The target is the (S)-ureidoglycine aminohydrolase cupin domain-containing protein from Gammaproteobacteria.

Target sequence: MNDQGILLERNPSPMKLEVMGVENWGIWKKEKSTFPWTYNQQETCYITRGRFIVTPEGGEPMEFRRGDLITFPEGMKCTWEIIEDVEKYYDFQ

Starting antibody Fv, numbered sequentially along each chain: VH: QVQLVQSGAEVKKPGASVKVSCKAFGYTFTNYVMHWVRQAPGQGLEWVGWINLNRGDTNYAQKFQGRVTMTRDTSISTAYMELSRLRSDDTAVYYCARDSYMIPAFDIWGQGTMVTVSS VL: DIQMTQSPSSVSASVGDRVTIACRASESVTWGLNWYQQRPGKAPQLLIYAASNLQSGVPSRFSGSGSGTDFTLTINSLQPEDFATYYCQQVWKSPVTFGGGTKLEIK

The two are predicted to dock like this:
Amino acid sequence: MNDQGILLERNPSPMKLEVMGVENWGIWKKEKSTFPWTYNQQETCYITRGRFIVTPEGGEPMEFRRGDLITFPEGMKCTWEIIEDVEKYYDFQ
Amino acid sequence: QVQLVQSGAEVKKPGASVKVSCKAFGYTFTNYVMHWVRQAPGQGLEWVGWINLNRGDTNYAQKFQGRVTMTRDTSISTAYMELSRLRSDDTAVYYCARDSYMIPAFDIWGQGTMVTVSS
Amino acid sequence: DIQMTQSPSSVSASVGDRVTIACRASESVTWGLNWYQQRPGKAPQLLIYAASNLQSGVPSRFSGSGSGTDFTLTINSLQPEDFATYYCQQVWKSPVTFGGGTKLEIK
């Protein structure tokens, strides 16, 4: 967990993905771009392709990539910068 | 402070049921998976199963299928494990343990709940 | 299911000794192997995760090594508080399984 409440596990085991229920999550794709985002709900996601940077408002940029299991906290305002086209599974709280 | 606090010791007769609670403090309850592990007196650790605290999905060790039910109440950050049709070899300390998101391990354990099954 | 075999089942040692405990998985668990310490009457506590990483607050005299099927926990310069039972655990695949434990006793 960083100072902004982001949780990250890199390259989780098959068991972790199973217990989290990732195969039943929604699928999201986004090509190279930069956009603002506000998390009205907590999002947990597993990155299957690509690389991107999330910069929380008032915080430091953090880079994510294929193999990352991430939780973004409810209420966080940020900027997403997609460097390589992203595909992810996601689930909202 | 992050911790798990379990309900108190139970003494039960064979054939009864027991429900152990595990209340979480100091973290976002639904971000994690809760495991239950038991330990018979003088014996090793035995995995009972897990519950996804967000979705409510469960997975139980084969040995406990049909006798164990894991639930949670997200409004009070509490997980439960109920074991039915108790027998003497269910006598054990039952632990809840948090599946840590950031590390692939059980990083926080409850203090344990002794369940004694005797005639 | 992945069977975890610990050896030895018990060991007697003195303060200051170096102790090595082995854990073998019946099939590869890659890096998905953890070590726990359990003092009498207490819940287990995480020592080592993902084969070789020390949990926060664990003294550097503890170390873990191995990958795949063969893993080792090493305690350098044994201290009085280290007399406990140690368990390995795989979390690579369901169901979660533990080794049978190694009881470390004072000589």

Every structure and outcome here is a computed view of the interface, with nothing measured at the bench.

## Candidate 1: VH V33M

Predicted affinity following VH V33M turns out lower, so the starting design remains the parent sequence. In CDR-H1, the valine rests against target V19. The methionine variant cannot be placed reliably, so its contacts are unknown, and a poor fit for the longer side chain is only a possibility.

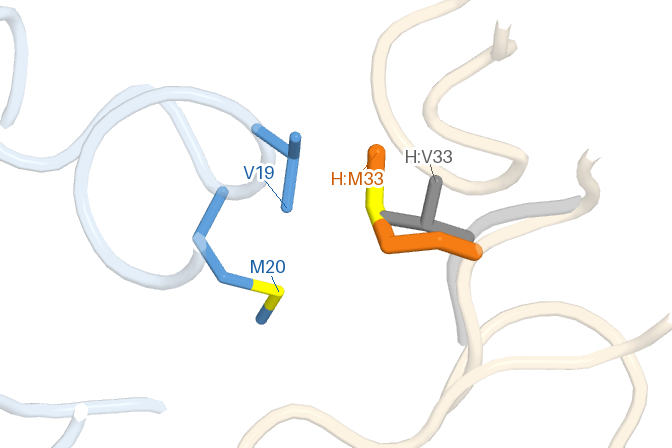
VH V33M is overlaid on the earlier pose, with the old side chain gray, the new one orange, and target V19 and M20 blue. The close-ups each come from a single predicted structure, whose polar contacts are dashed; the discussion ignores those that don't recur across predictions.

## Candidate 2: VH D57Y

Variant VH D57Y behaves as an improved binder in the prediction and becomes the parent sequence. The CDR-H2 aspartate has no consistent partner, whereas tyrosine lies against target M20 and G21. Its ring probably suits the surface that glycine leaves exposed. The pose also shifts, and VL K93 now meets target P14.

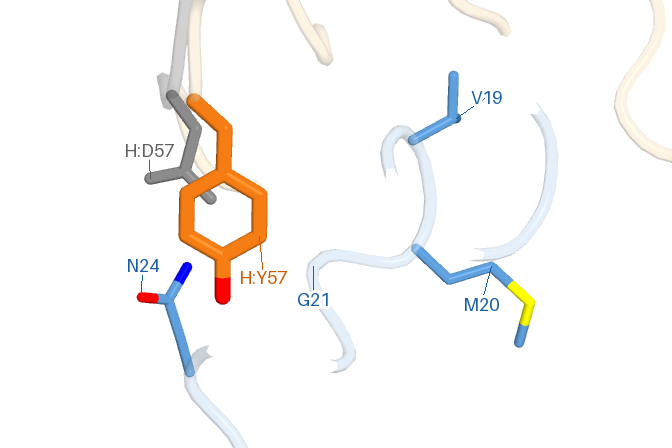
VH D57Y is shown with target V19, M20, G21 and N24, with the old binder overlaid on the new pose.

## Candidate 3: VH D99H

Against the parent sequence, VH D99H wins on predicted affinity and is carried forward. This CDR-H3 aspartate forms a salt bridge with target K16 in the starting design, but has no stable contact after the shift in pose. Histidine packs against target V19, and VH Y101 gains a backbone hydrogen bond to target K16. A ring likely suits this nonpolar spot better than an unpaired charge.

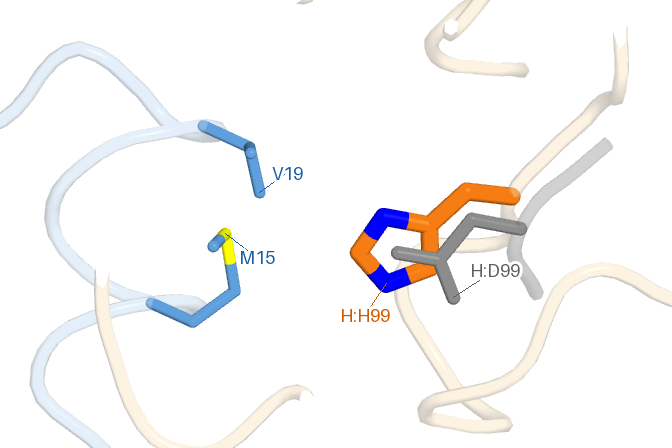
VH D99H is shown beside target M15 and V19.

## Candidate 4: VH Y101F

Computed affinity following VH Y101F is essentially unchanged, and the parent sequence keeps tyrosine. Either CDR-H3 residue covers target V19 and M20 and hydrogen-bonds through its backbone to target K16. The hydroxyl therefore appears to contribute little.

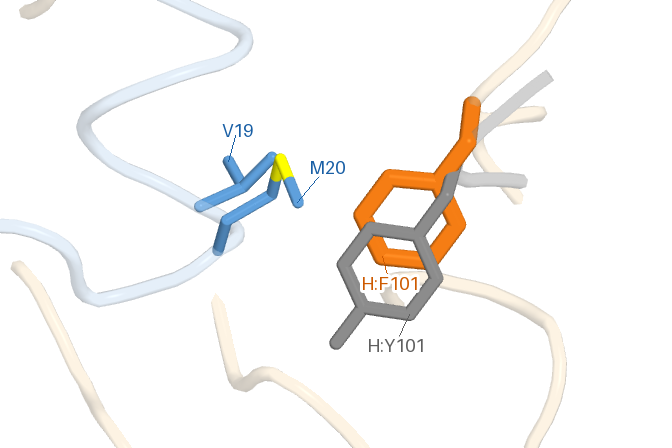
VH Y101F is shown with target V19 and M20.

## Candidate 5: VH Y57K

Variant VH Y57K is modelled as a severely compromised binder and is dropped. The tyrosine here lies against target G21 and N24. Lysine instead makes a hydrogen bond to the backbone of target E18 and a salt bridge with target E23, while VH Y101 loses its bond to target K16. The new polar links apparently cannot make up for losing the ring's packing and that bond.

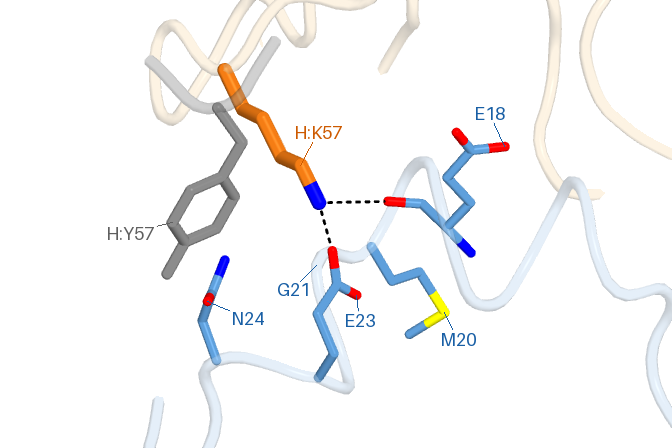
VH Y57K is shown among target E18, M20, G21, E23 and N24.

## Candidate 6: VH M102D and VL G32D

Against the parent sequence, VH M102D with VL G32D wins on computed affinity, and both mutations are kept. VH position 102, in CDR-H3, has no lasting target contact before or after. VL position 32, in CDR-L1, goes from no steady contact to grazing target S13. These contacts do not explain the gain, and neither mutation can be credited alone.

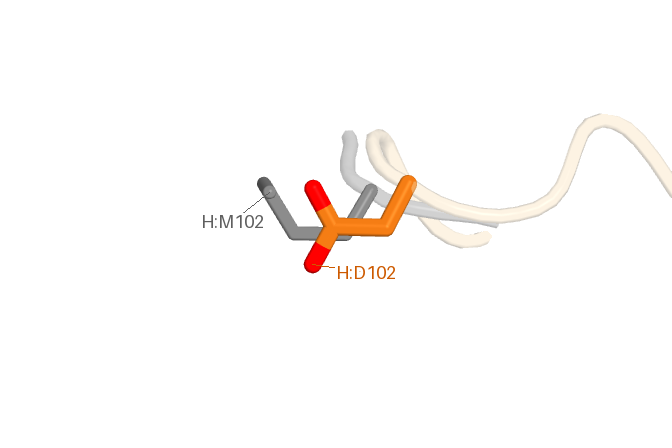
VH M102D is shown, with no target residue near enough to draw.

## Candidate 7: VH Y57V

Predicted affinity following VH Y57V turns out far lower, so tyrosine stays. Its ring spans target M20, G21 and N24, while valine only brushes N24. VL S94 also loses its backbone hydrogen bond to target E18. Nonpolar character alone seems insufficient here without the reach and breadth of a ring.

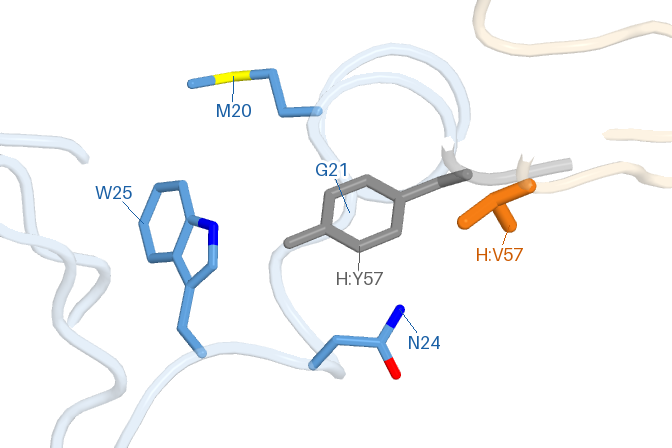
VH Y57V is shown with target M20, G21, N24 and W25.

## Candidate 8: VL V91Y

Variant VL V91Y behaves as a weaker binder in the prediction and is set aside. The CDR-L3 valine hardly reaches target M15, whereas tyrosine packs against it, as VL V96 now does too. However, VH Y57 loses target M20, VH H99 loses target M15, and VL S94 loses its backbone bond to target E18. The bulky ring may be gaining its contact by displacing others.

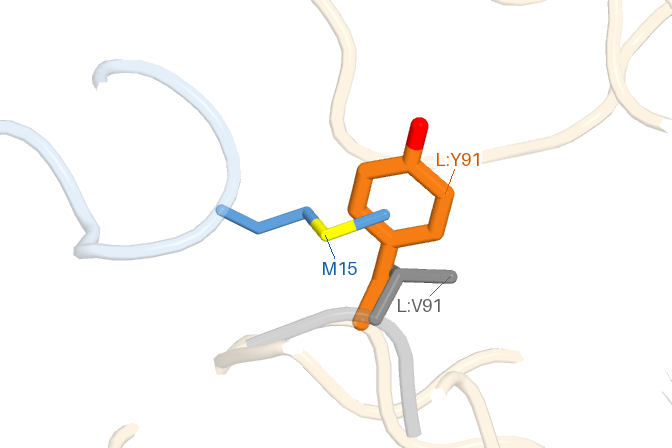
VL V91Y is shown beside target M15.

## Candidate 9: VL S94R

Against the parent sequence, VL S94R loses on modelled affinity and is not kept. The CDR-L3 serine holds target E18 with both backbone and side-chain hydrogen bonds. Arginine replaces these with packing and a salt bridge to the same glutamate, while VH Y57 loses target M20 and VH H99 loses target M15. A compact hydrogen-bonding fit seems to matter more than opposite charge.

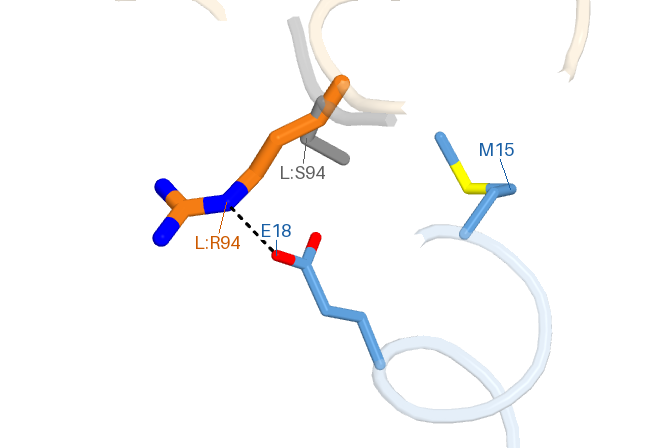
VL S94R is shown with target M15 and E18.

## Candidate 10: VL V91L

Expected affinity following VL V91L is about the same, leaving the parent sequence in place. Leucine turns a marginal contact with target M15 into fuller packing, without the losses seen with tyrosine. Extra contact from this position appears to be worth little.

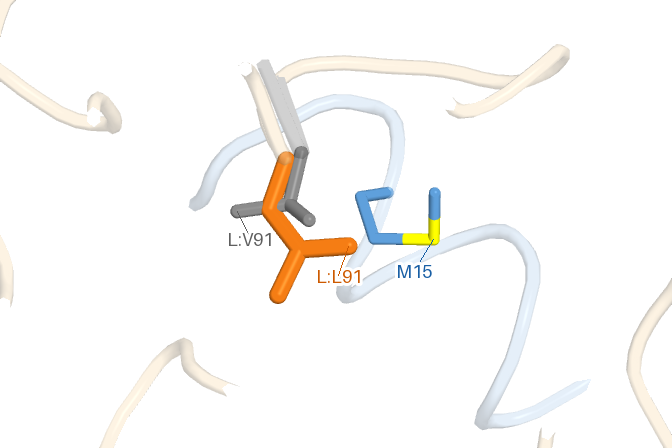
VL V91L is shown next to target M15.

## Candidate 11: VL V91T

Variant VL V91T is predicted to bind about as well as the parent sequence, which retains valine. The two side chains are similar in shape, and both just skim target M15. So slight a contact plausibly leaves the position indifferent to an added hydroxyl.

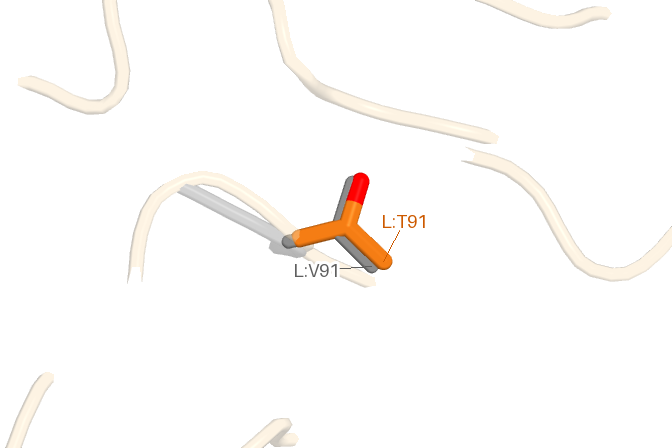
VL V91T is shown, with no target residue close enough to appear.

## Candidate 12: VH A105P and VL S94T

Against the parent sequence, VH A105P with VL S94T loses on predicted affinity, and neither is kept. VH position 105, in CDR-H3, has no regular target contact in either form, and threonine preserves both of serine's hydrogen bonds to target E18. The contacts leave the loss unexplained. Proline could constrain the loop, or threonine's methyl could crowd its neighbours, but the two effects are not separated.

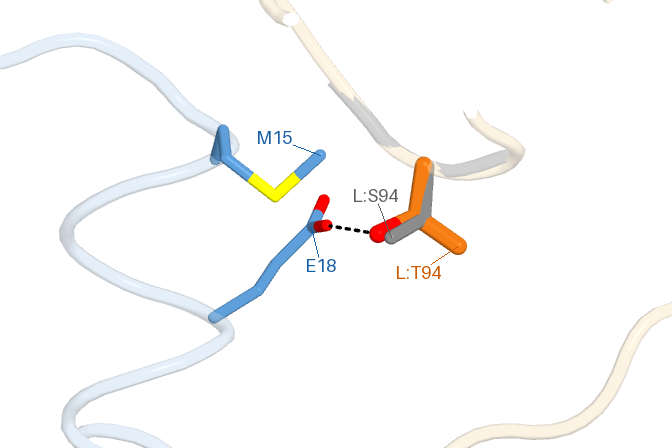
VL S94T is shown with target M15 and E18.

## Candidate 13: VH V33I and VH H99I

Computed affinity following VH V33I and VH H99I turns out lower, and the parent sequence stands. VH I33 meets target V19 as valine does, but VH I99 gives up the histidine's packing against target M15 and V19. That loss is a plausible cause, although the extra bulk at VH position 33 may also count.

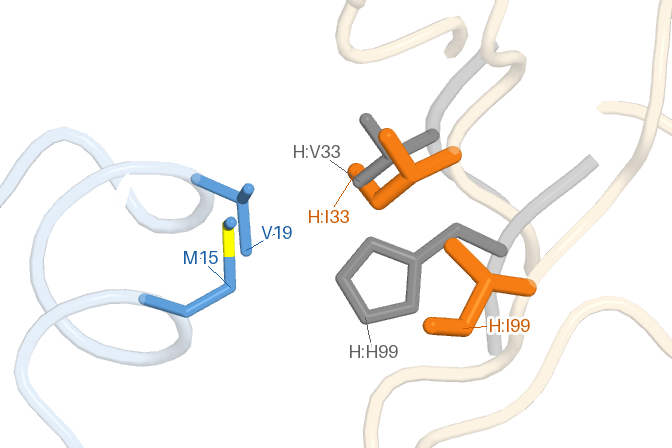
VH V33I and VH H99I are shown with target M15 and V19.

## Candidate 14: VH Y101W

Variant VH Y101W is modelled as a compromised binder and is discarded. Tryptophan packs against target K16 and V19, but lacks tyrosine's backbone bond to K16 and its contact with target M20. VH H99 also parts from target V19. The double ring is probably too large to sit as tyrosine or phenylalanine can.

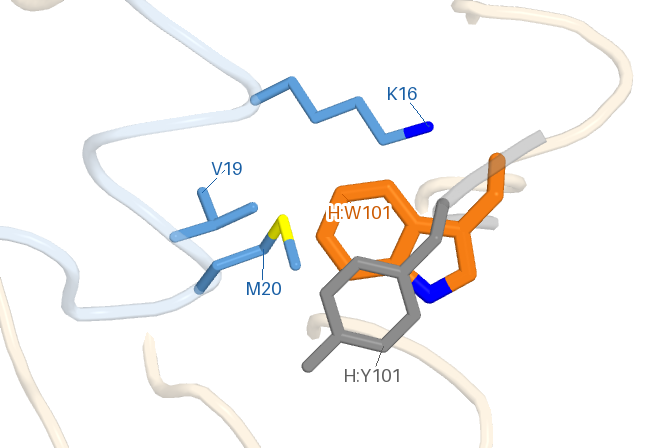
VH Y101W is shown with target K16, V19 and M20.

## Candidate 15: VH Y101F and VL V96W

Against the parent sequence, VH Y101F with VL V96W loses heavily on predicted affinity, and both are dropped. VH F101 still covers target V19 and M20 but lacks the backbone bond to target K16. In CDR-L3, where valine only grazes target M15, VL W96 presses against M15 and V19.

VH W50 gains a hydrogen bond to target E18, but VH Y57 loses target M20, and VL W92 loses both its packing against target S13 and its backbone pairing with target M15. Since VH Y101F alone is neutral in an earlier parent sequence, crowding by the new tryptophan is the likelier cause, though a joint effect remains possible.

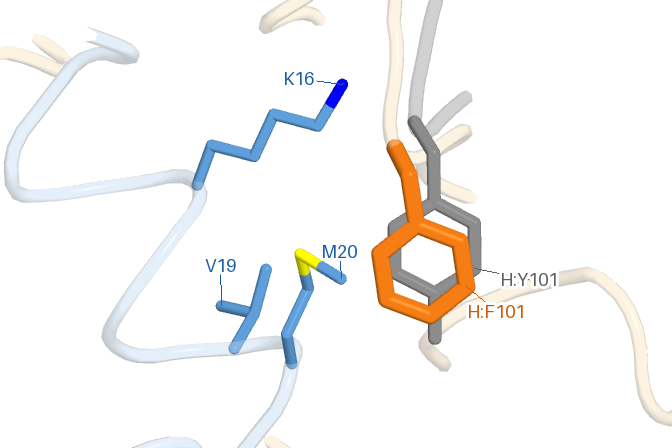
VH Y101F is shown beside target K16, V19 and M20.

## Candidate 16: VH R55K

Modelled affinity following VH R55K is roughly unchanged, and arginine stays. Both CDR-H2 residues form a salt bridge with target D91, suggesting that either positive side chain serves. VH Y57 loses its contact with target M20 at no evident cost.

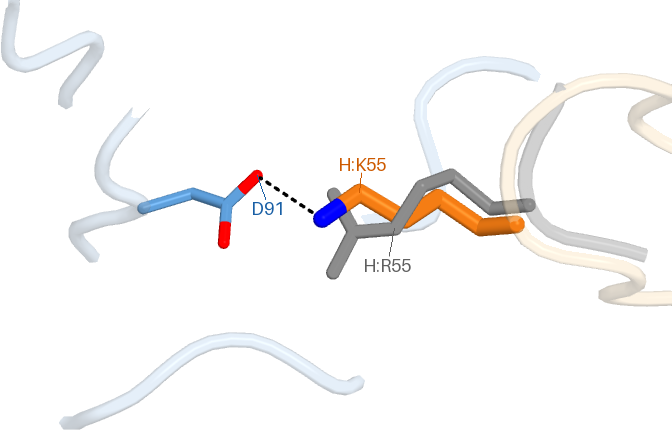
VH R55K is shown with target D91.

## Final design

The best design is candidate 6, which carries VH D57Y, VH D99H, VH M102D and VL G32D. It is predicted to bind far better than the starting design, and its interface is modelled with confidence.

Final sequence: VH: QVQLVQSGAEVKKPGASVKVSCKAFGYTFTNYVMHWVRQAPGQGLEWVGWINLNRGYTNYAQKFQGRVTMTRDTSISTAYMELSRLRSDDTAVYYCARHSYDIPAFDIWGQGTMVTVSS VL: DIQMTQSPSSVSASVGDRVTIACRASESVTWDLNWYQQRPGKAPQLLIYAASNLQSGVPSRFSGSGSGTDFTLTINSLQPEDFATYYCQQVWKSPVTFGGGTKLEIK

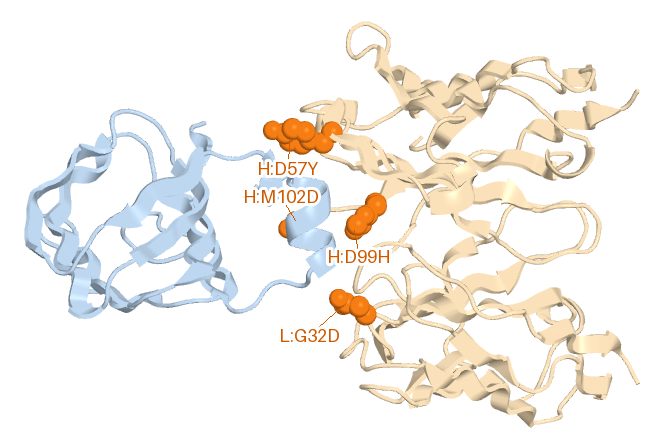
The whole final complex is shown with the target pale blue, the binder pale orange, and side chains that differ from the start as orange spheres.

## What the predictions favor

The predictions favor a binder that covers the largely helical target stretch from S13 to N24 with rings of suitable size. Tyrosine at VH position 57 spans target M20, G21 and N24, and histidine at VH position 99 meets target M15 and V19. Tyrosine or phenylalanine at VH position 101 covers target V19 and M20 while its backbone bonds to target K16.

Around these, compact VH V33 and aromatic VH W50 pack against target V19, and VH N52 bonds to its backbone. VL W92 and VL K93 rest on target P14, with the tryptophan also pairing backbones with target M15. Target E18 is best served by the small, hydrogen-bonding VL S94, and target D91 by a positive charge at VH position 55. VH D102 and VL D32 are favored as a pair, for reasons the contacts do not reveal, and VL position 91 accepts valine, leucine or threonine.

The changes to avoid are short or charged residues at VH position 57, methionine at VH position 33, tryptophan at VH position 101, tyrosine at VL position 91, arginine at VL position 94 and probably tryptophan at VL position 96. In these predictions, a new salt bridge or extra packing does not pay when existing backbone hydrogen bonds are lost with it.